# Designing a minibinder against NifZ

Target, the nitrogen fixation protein NifZ from Pseudomonadota: MRPAYEFGDEVRVLRNVRNDGTYPGEATGALLIRRGSTGFVRDVGTFLQDQIIYTVHFLDSDRVVGCREEELQPADAPWIPSRFEFRDRVASRLPLAIQGRVLVQAGEIGEVIRVVRDQPGGVAYHVHFNDRNTLLVPETALIEAEHDA

Starting binder, 93 residues: PFFSRFSPFFGAGPYNMGKYLYLLQELAVYAQMLLAAGEVKTPKERRRNRRFAERLMDKLEELERSPELQAEERALAREVRRILREVFRQLAQ

The site spans several NifZ strands and adjoining loops, where target Phe7 and Phe40 lie among Arg42, His57 and acidic residues. The starting binder meets it with two helices and an N-terminal loop. All structures and outcomes here are computed rather than measured, and real binding may differ. Each trial modifies the reference, the best design so far.

## Trial 1

Proline 1 to serine changes the free N-terminus, and leucine 34 to tryptophan changes a helix 1 contact with target Phe7. In helix 2, arginine 51 to serine and arginine 55 to asparagine replace residues that pair with target Glu10 and rest on target Phe40.

The predicted outcome is a large loss of binding. No reliable pose emerges. Losing both salt bridges may contribute, as may crowding by tryptophan. The starting design remains the reference.

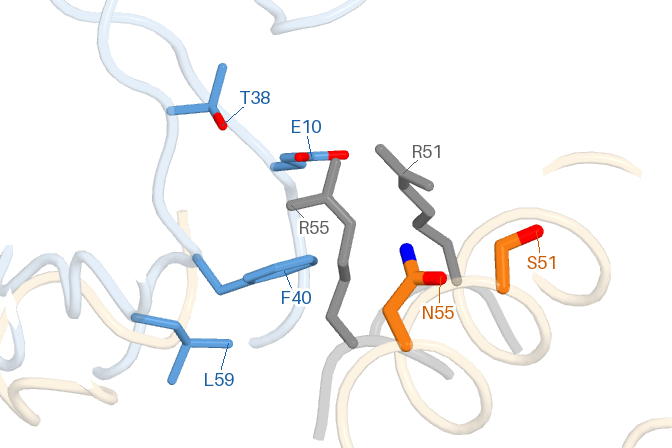
Arginine 51 to serine and arginine 55 to asparagine near target Glu10 and Phe40, with old side chains gray, new ones orange and target residues blue. Each close-up shows one of several predicted models, with close polar atoms joined by dashes; some don't hold up in repeat predictions, and the text doesn't count them.

## Trial 2

Serine 4 to isoleucine alters a loop residue that grazes target Thr22 and Gly66. Arginine 48 to glutamine replaces a helix 2 residue that bridges to target Glu6 and Asp9 and hydrogen-bonds to the target Phe7 backbone.

The pair is predicted to render the binder far less potent and is dropped. Its placement is uncertain, plausibly because neutral glutamine cannot form those salt bridges.

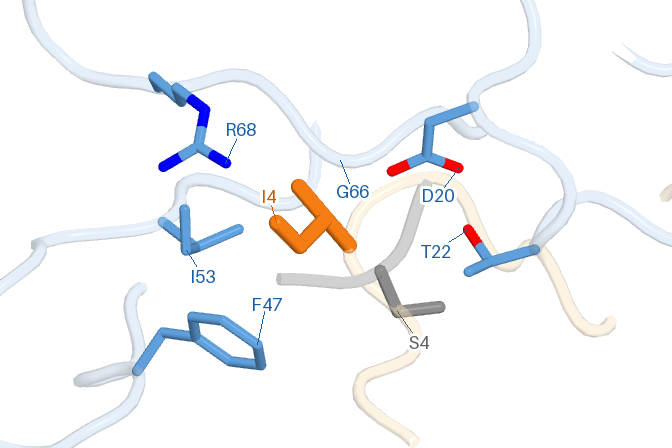
Serine 4 to isoleucine near target Thr22, Phe47 and Gly66.

## Trial 3

Proline 1 to lysine and serine 4 to proline change loop positions with little target contact. In helix 1, leucine 23 to lysine alters a contact with target Asp62, and glutamate 26 to glutamine alters the salt-bridge partner of target Arg42.

The set appears detrimental to predicted binding and is not kept. Binder Lys1 reaches target Gln51, Pro4 meets target Thr22 and Phe47, and Lys23 pairs with target Asp62. However, Gln26 only brushes target Arg42, and that lost charge pair may outweigh the additions.

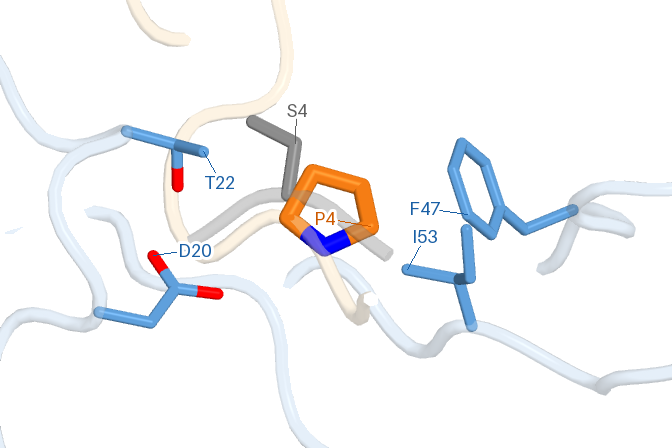
Serine 4 to proline near target Thr22 and Phe47.

## Trial 4

Arginine 5 to methionine replaces a loop residue whose partners include target Tyr23, Gly66 and Glu71. Leucine 34 to glutamate and phenylalanine 52 to tyrosine change two neighbors of target Phe7. Lysine 59 to isoleucine replaces a helix 2 link to target Leu59 and Asp62.

As modelled, the combination likely disfavors complex formation strongly, and the reference stands. No dependable pose is found. Placing a carboxylate against an aromatic ring is one of several possible costs.

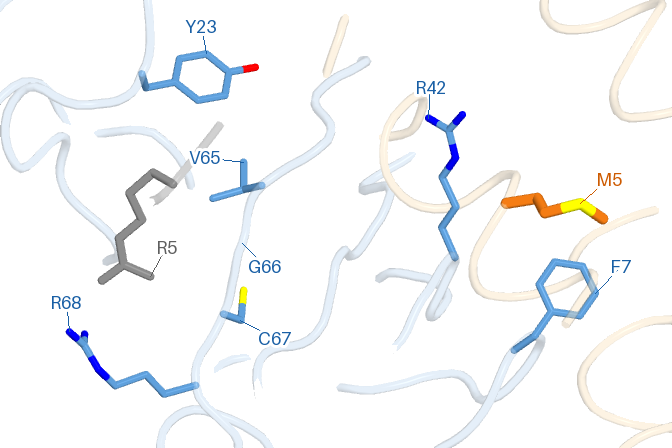
Arginine 5 to methionine with target Tyr23, Val65 and Gly66.

## Trial 5

Proline 1 to glutamine changes the free terminus, and phenylalanine 6 to alanine trims a contact with target Pro24. Tyrosine 30 to tryptophan enlarges a helix 1 residue that lies against target Arg42 and hydrogen-bonds to target His57. Lysine 59 to arginine retains the charge facing target Asp62.

The computed outcome is a large loss of binding, with no trustworthy pose, so none is retained. Tryptophan lacks tyrosine's hydroxyl and may fit poorly, though its effect is not isolated.

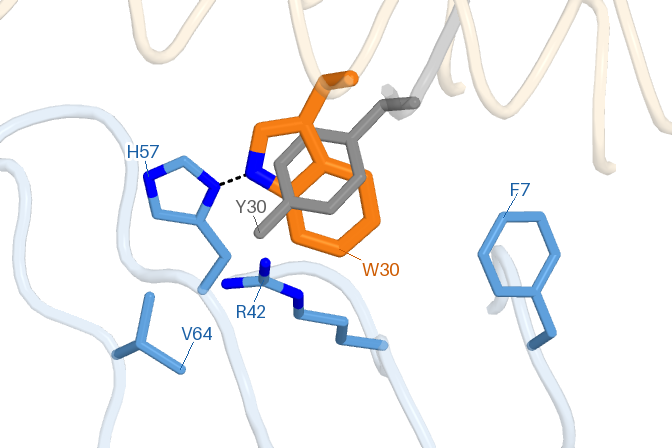
Tyrosine 30 to tryptophan near target Phe7, Arg42 and His57.

## Trial 6

The substitutions are phenylalanine 2 to tyrosine, arginine 5 to tyrosine, leucine 23 to tyrosine and leucine 34 to lysine. The old residues respectively graze target Phe47, pair with target Glu71, touch target Asp62 and lean on target Phe7.

Together they are expected to render the binder much less potent, and the reference is unchanged. Without a settled pose the cause is unclear, although a charge again replaces leucine beside the target's aromatic ring.

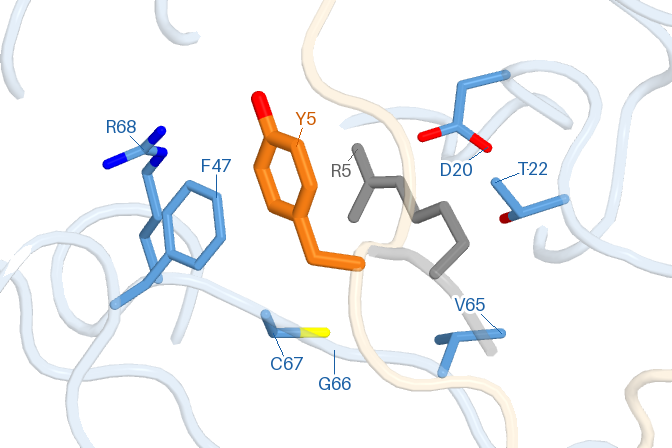
Arginine 5 to tyrosine near target Thr22, Val65 and Gly66.

## Trial 7

Methionine 33 to arginine changes a helix 1 residue resting on target Phe7. Glutamate 39 to arginine reverses a loop charge that has no steady target partner.

The pair appears beneficial to predicted binding, and both enter the reference. Binder Arg33 still lies against target Phe7, while adding a hydrogen bond to the target Arg42 backbone and a salt bridge to target Asp43. Its long stem probably stands in for methionine while its tip reaches polar partners. Binder Arg39 makes no lasting contact but could help by complementing the acidic site from a distance.

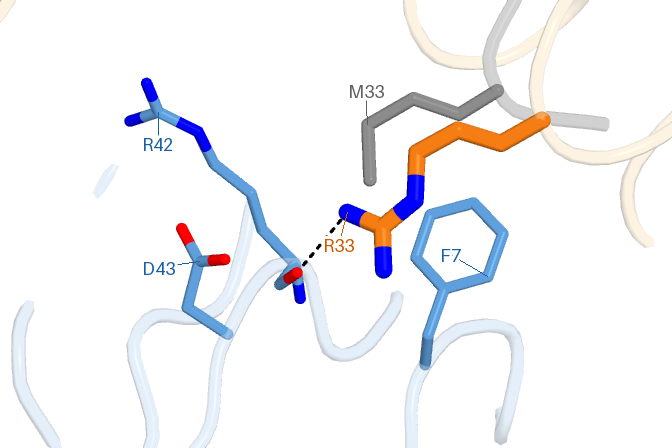
Methionine 33 to arginine near target Phe7, Arg42 and Asp43.

## Trial 8

Phenylalanine 2 to leucine and phenylalanine 9 to tryptophan change loop residues near target Phe47 and Val64, respectively. Tyrosine 30 to glycine removes a ring touching target Phe7, Arg42 and His57, while leucine 56 to alanine shortens a residue skimming target Leu59.

The set is predicted to disfavor complex formation strongly and is discarded. No clear pose results. Glycine could both leave a gap at the interface and loosen helix 1.

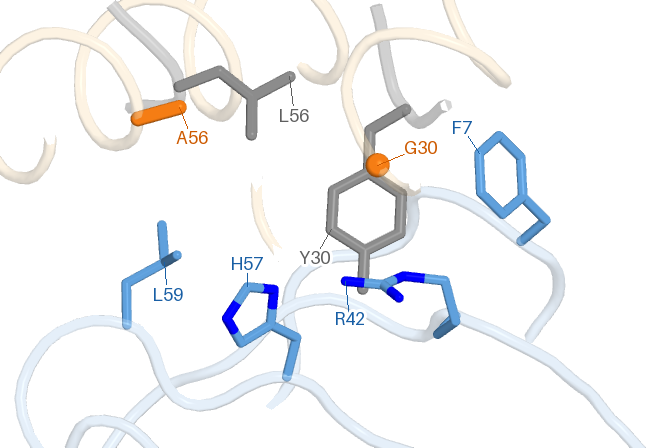
Tyrosine 30 to glycine and leucine 56 to alanine near target Phe7, Arg42, His57 and Leu59.

## Trial 9

Phenylalanine 3 to isoleucine replaces a loop ring lying against target Ile53, Gly66, Cys67 and Arg68. Leucine 27 to isoleucine reshapes a faint helix 1 contact with target Leu59.

The predicted outcome is no real change in binding, so the reference stays. Binder Ile3 keeps only target Arg68, and Ile27 has no steady partner. New contacts elsewhere, including binder Leu56 against target Leu59, may compensate.

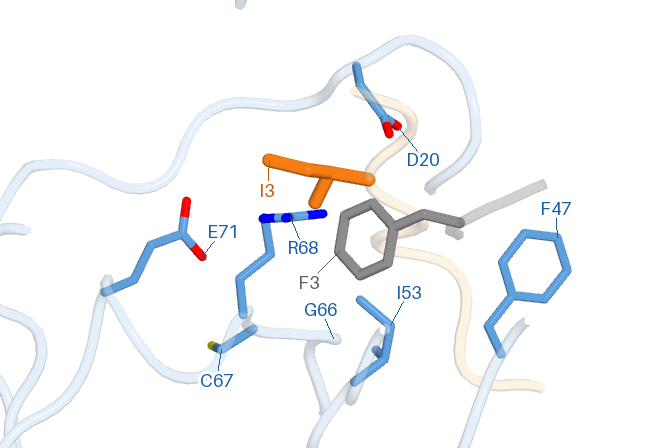
Phenylalanine 3 to isoleucine near target Ile53, Cys67 and Arg68.

## Trial 10

Arginine 5 to tyrosine replaces the loop's link to target Thr22, Gly66 and Glu71. Tyrosine 15 to asparagine, in the loop, and alanine 37 to methionine, in helix 1, change positions without steady contacts. Arginine 55 to alanine shortens a residue that pairs with target Glu10 and Asp60 and touches target Phe40.

These substitutions are predicted to render the binder more potent, and all four are carried forward. The pose shifts: binder Met37 joins the residues around target Phe7, and Ala55 still touches target Phe40. Binder Tyr5 makes only glancing contacts, Asn15 makes none, Phe3 disengages, and Arg48 loses its salt bridge to target Asp9. Added nonpolar packing may outweigh the lost charge pairs, but no single substitution can be credited.

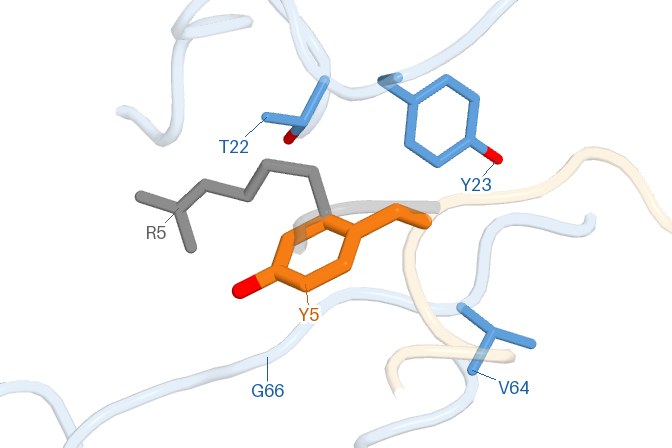
Arginine 5 to tyrosine with target Tyr23, Val64 and Gly66.

## Trial 11

Phenylalanine 6 to leucine changes a residue now only brushing target Tyr23 and Pro24. Arginine 48 to glutamine replaces one that pairs with target Glu6 and lies along target Gly8 and Asp9.

The pair appears detrimental to modelled binding and is set aside. Binder Leu6 grazes target Thr22, Gln48 forms no salt bridge, and Leu34 leaves target Phe7. As in trial 2, the acidic patch seems to prefer a positive partner.

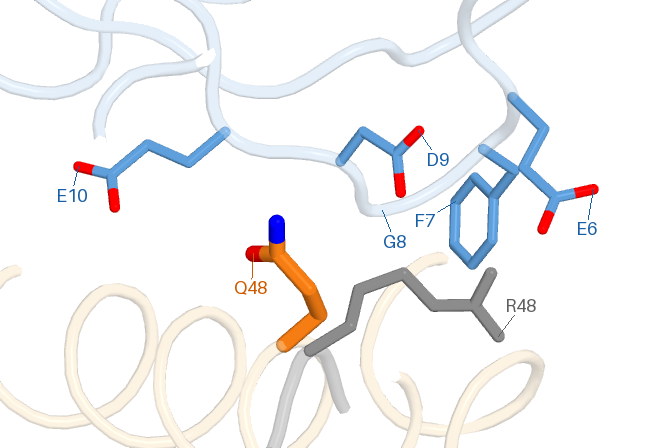
Arginine 48 to glutamine near target Glu6, Gly8 and Asp9.

## Trial 12

Arginine 33 to glutamate reverses the charge of a residue touching target Phe7 and the target Arg42 backbone. Aspartate 58 to glutamate lengthens a helix 2 residue with no regular partner.

By prediction, the pair likely leaves complex formation unaffected, and the reference holds. Binder Glu33 loses the hydrogen bond but stays against target Phe7, while Glu58 remains free. In this pose, packing at position 33 may matter more than charge.

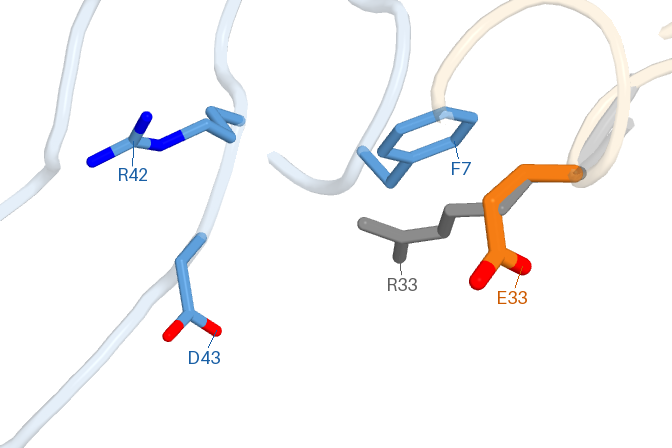
Arginine 33 to glutamate near target Phe7, Arg42 and Asp43.

## Trial 13

Tyrosine 5 to tryptophan enlarges a residue lightly touching target Tyr23, Val64 and Gly66. Phenylalanine 52 to tyrosine adds a hydroxyl to the helix 2 ring seated against target Phe7, Gly8 and Phe40.

The computed outcome is a large loss of binding, without a credible pose, and neither is kept. Burying a hydroxyl between aromatic rings may be costly, though tryptophan could also interfere.

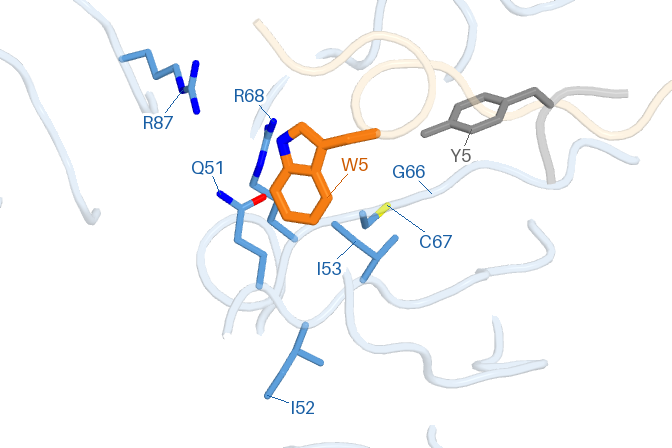
Tyrosine 5 to tryptophan with target Ile53, Gly66 and Arg68.

## Trial 14

Phenylalanine 3 to leucine changes a loop residue now free of the target. Phenylalanine 6 to leucine again changes the light contact with target Tyr23 and Pro24.

The pair is expected to render the binder neither more nor less potent, so the reference remains. Neither leucine holds a steady contact, suggesting these rings are dispensable here. This also points to Gln48 as the binder's likelier liability in trial 11.

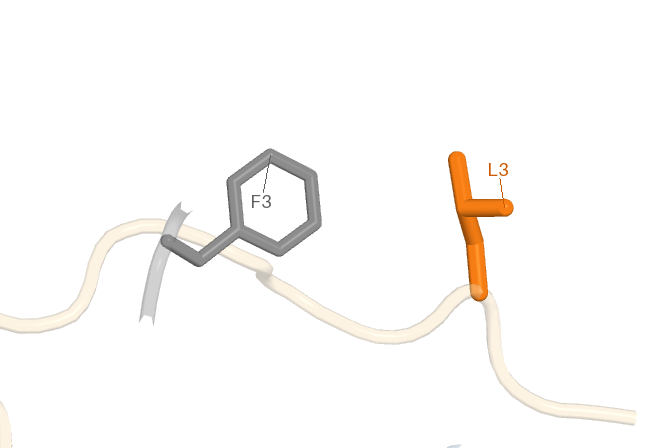
Phenylalanine 3 to leucine, with no target residue near enough to draw.

## Trial 15

Arginine 48 to histidine replaces the partner of target Glu6. Phenylalanine 52 to arginine replaces the ring contacting target Phe7 and Phe40.

The pair appears highly detrimental to predicted binding and is rejected. The binder cannot be placed reliably. Histidine is shorter and mostly neutral, while arginine brings charge to a nonpolar patch, so either could be responsible.

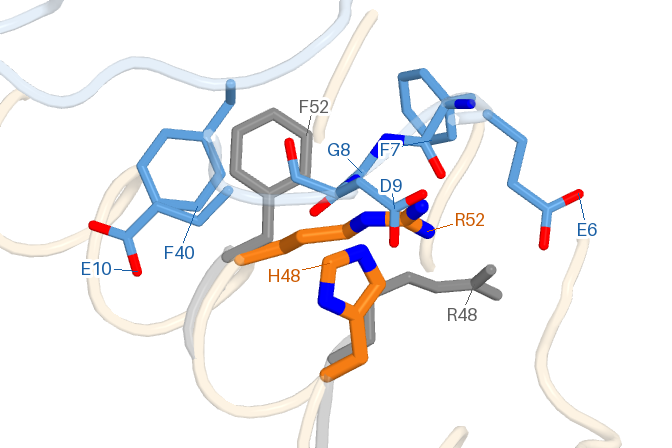
Arginine 48 to histidine and phenylalanine 52 to arginine with target Glu6, Phe7 and Phe40.

## Trial 16

Phenylalanine 6 to leucine, beside target Tyr23 and Pro24, now accompanies phenylalanine 52 to serine, which removes the ring against target Phe7, Gly8 and Phe40.

As computed, the pair likely disfavors complex formation strongly, and the reference stands. In a shifted pose, binder Leu6 meets target Tyr23, while Ser52 touches target Phe40 and hydrogen-bonds to target Glu10. Despite some new contacts elsewhere, binder positions 34, 37 and 52 all lose target Phe7. Since binder Leu6 is tolerated in trial 14, the serine is the probable cause.

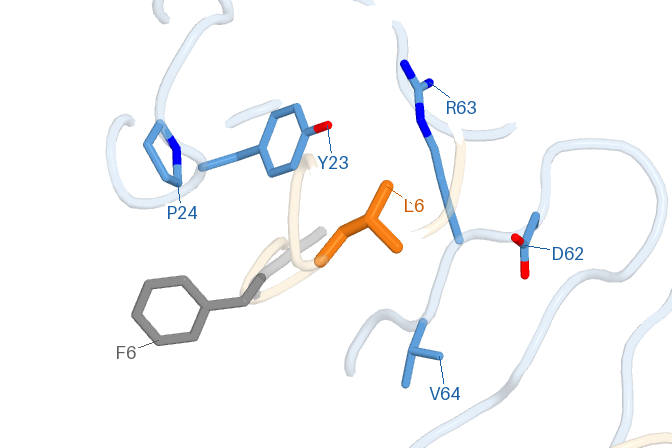
Phenylalanine 6 to leucine near target Tyr23, Pro24 and Val64.

## Trial 17

Tyrosine 5 to phenylalanine alters a slight contact around target Tyr23. Tyrosine 20 to histidine and glutamine 25 to arginine change loop and helix 1 positions lacking steady partners. Phenylalanine 52 to tyrosine again modifies the ring against target Phe7 and Phe40.

The predicted outcome is a large loss of binding, with no convincing pose, and the set is dropped. Binder Tyr52 is shared with trials 4 and 13, which casts suspicion on its hydroxyl without isolating it.

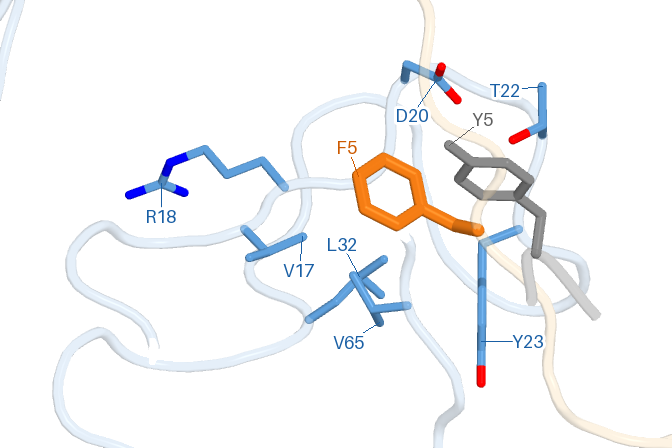
Tyrosine 5 to phenylalanine near target Val17, Tyr23 and Val65.

## The final design and what NifZ favors

The best design comes from trial 10: PFFSYFSPFFGAGPNNMGKYLYLLQELAVYAQRLLAMGRVKTPKERRRNRRFAEALMDKLEELERSPELQAEERALAREVRRILREVFRQLAQ

It carries Arg33 and Arg39 from trial 7, plus Tyr5, Asn15, Met37 and Ala55. Its interface is confidently modelled, and its predicted binding is far better than that of the starting design.

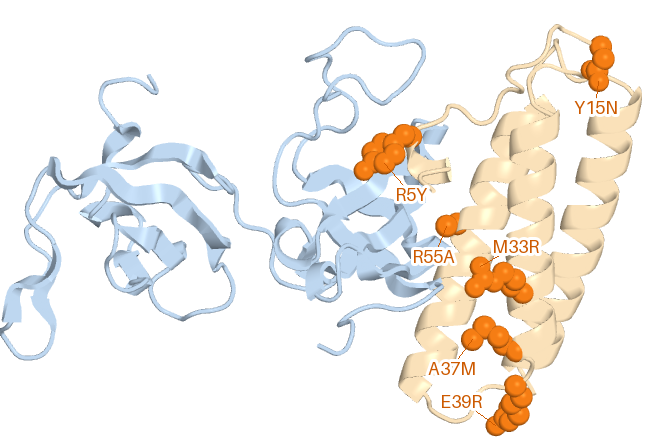
The final complex, with NifZ pale blue, the binder pale orange and side chains that differ from the start as orange spheres.

The predictions favor an interface carried by the two helices and centered on target Phe7, which binder Tyr30, Arg33, Leu34, Met37 and Phe52 surround. The clearest preference is for phenylalanine at binder position 52, where it also reaches target Phe40. Nonpolar side chains seem to suit positions 34 and 37, while position 33 accepts either charge with its packing preserved.

Around this core, the favored design pairs binder Arg48 with target Glu6, Arg51 with target Glu10 and Glu26 with target Arg42. Binder Tyr30 hydrogen-bonds to target His57, and Lys59 to the target Leu59 backbone. The binder's loop rings at 3 and 6 and its original arginines at 5 and 55 appear replaceable.

Although every trial combines substitutions, the predictions argue against polar groups at binder position 52, charge or great bulk at 34, glycine or tryptophan at 30, and loss of charge at 26 or 48.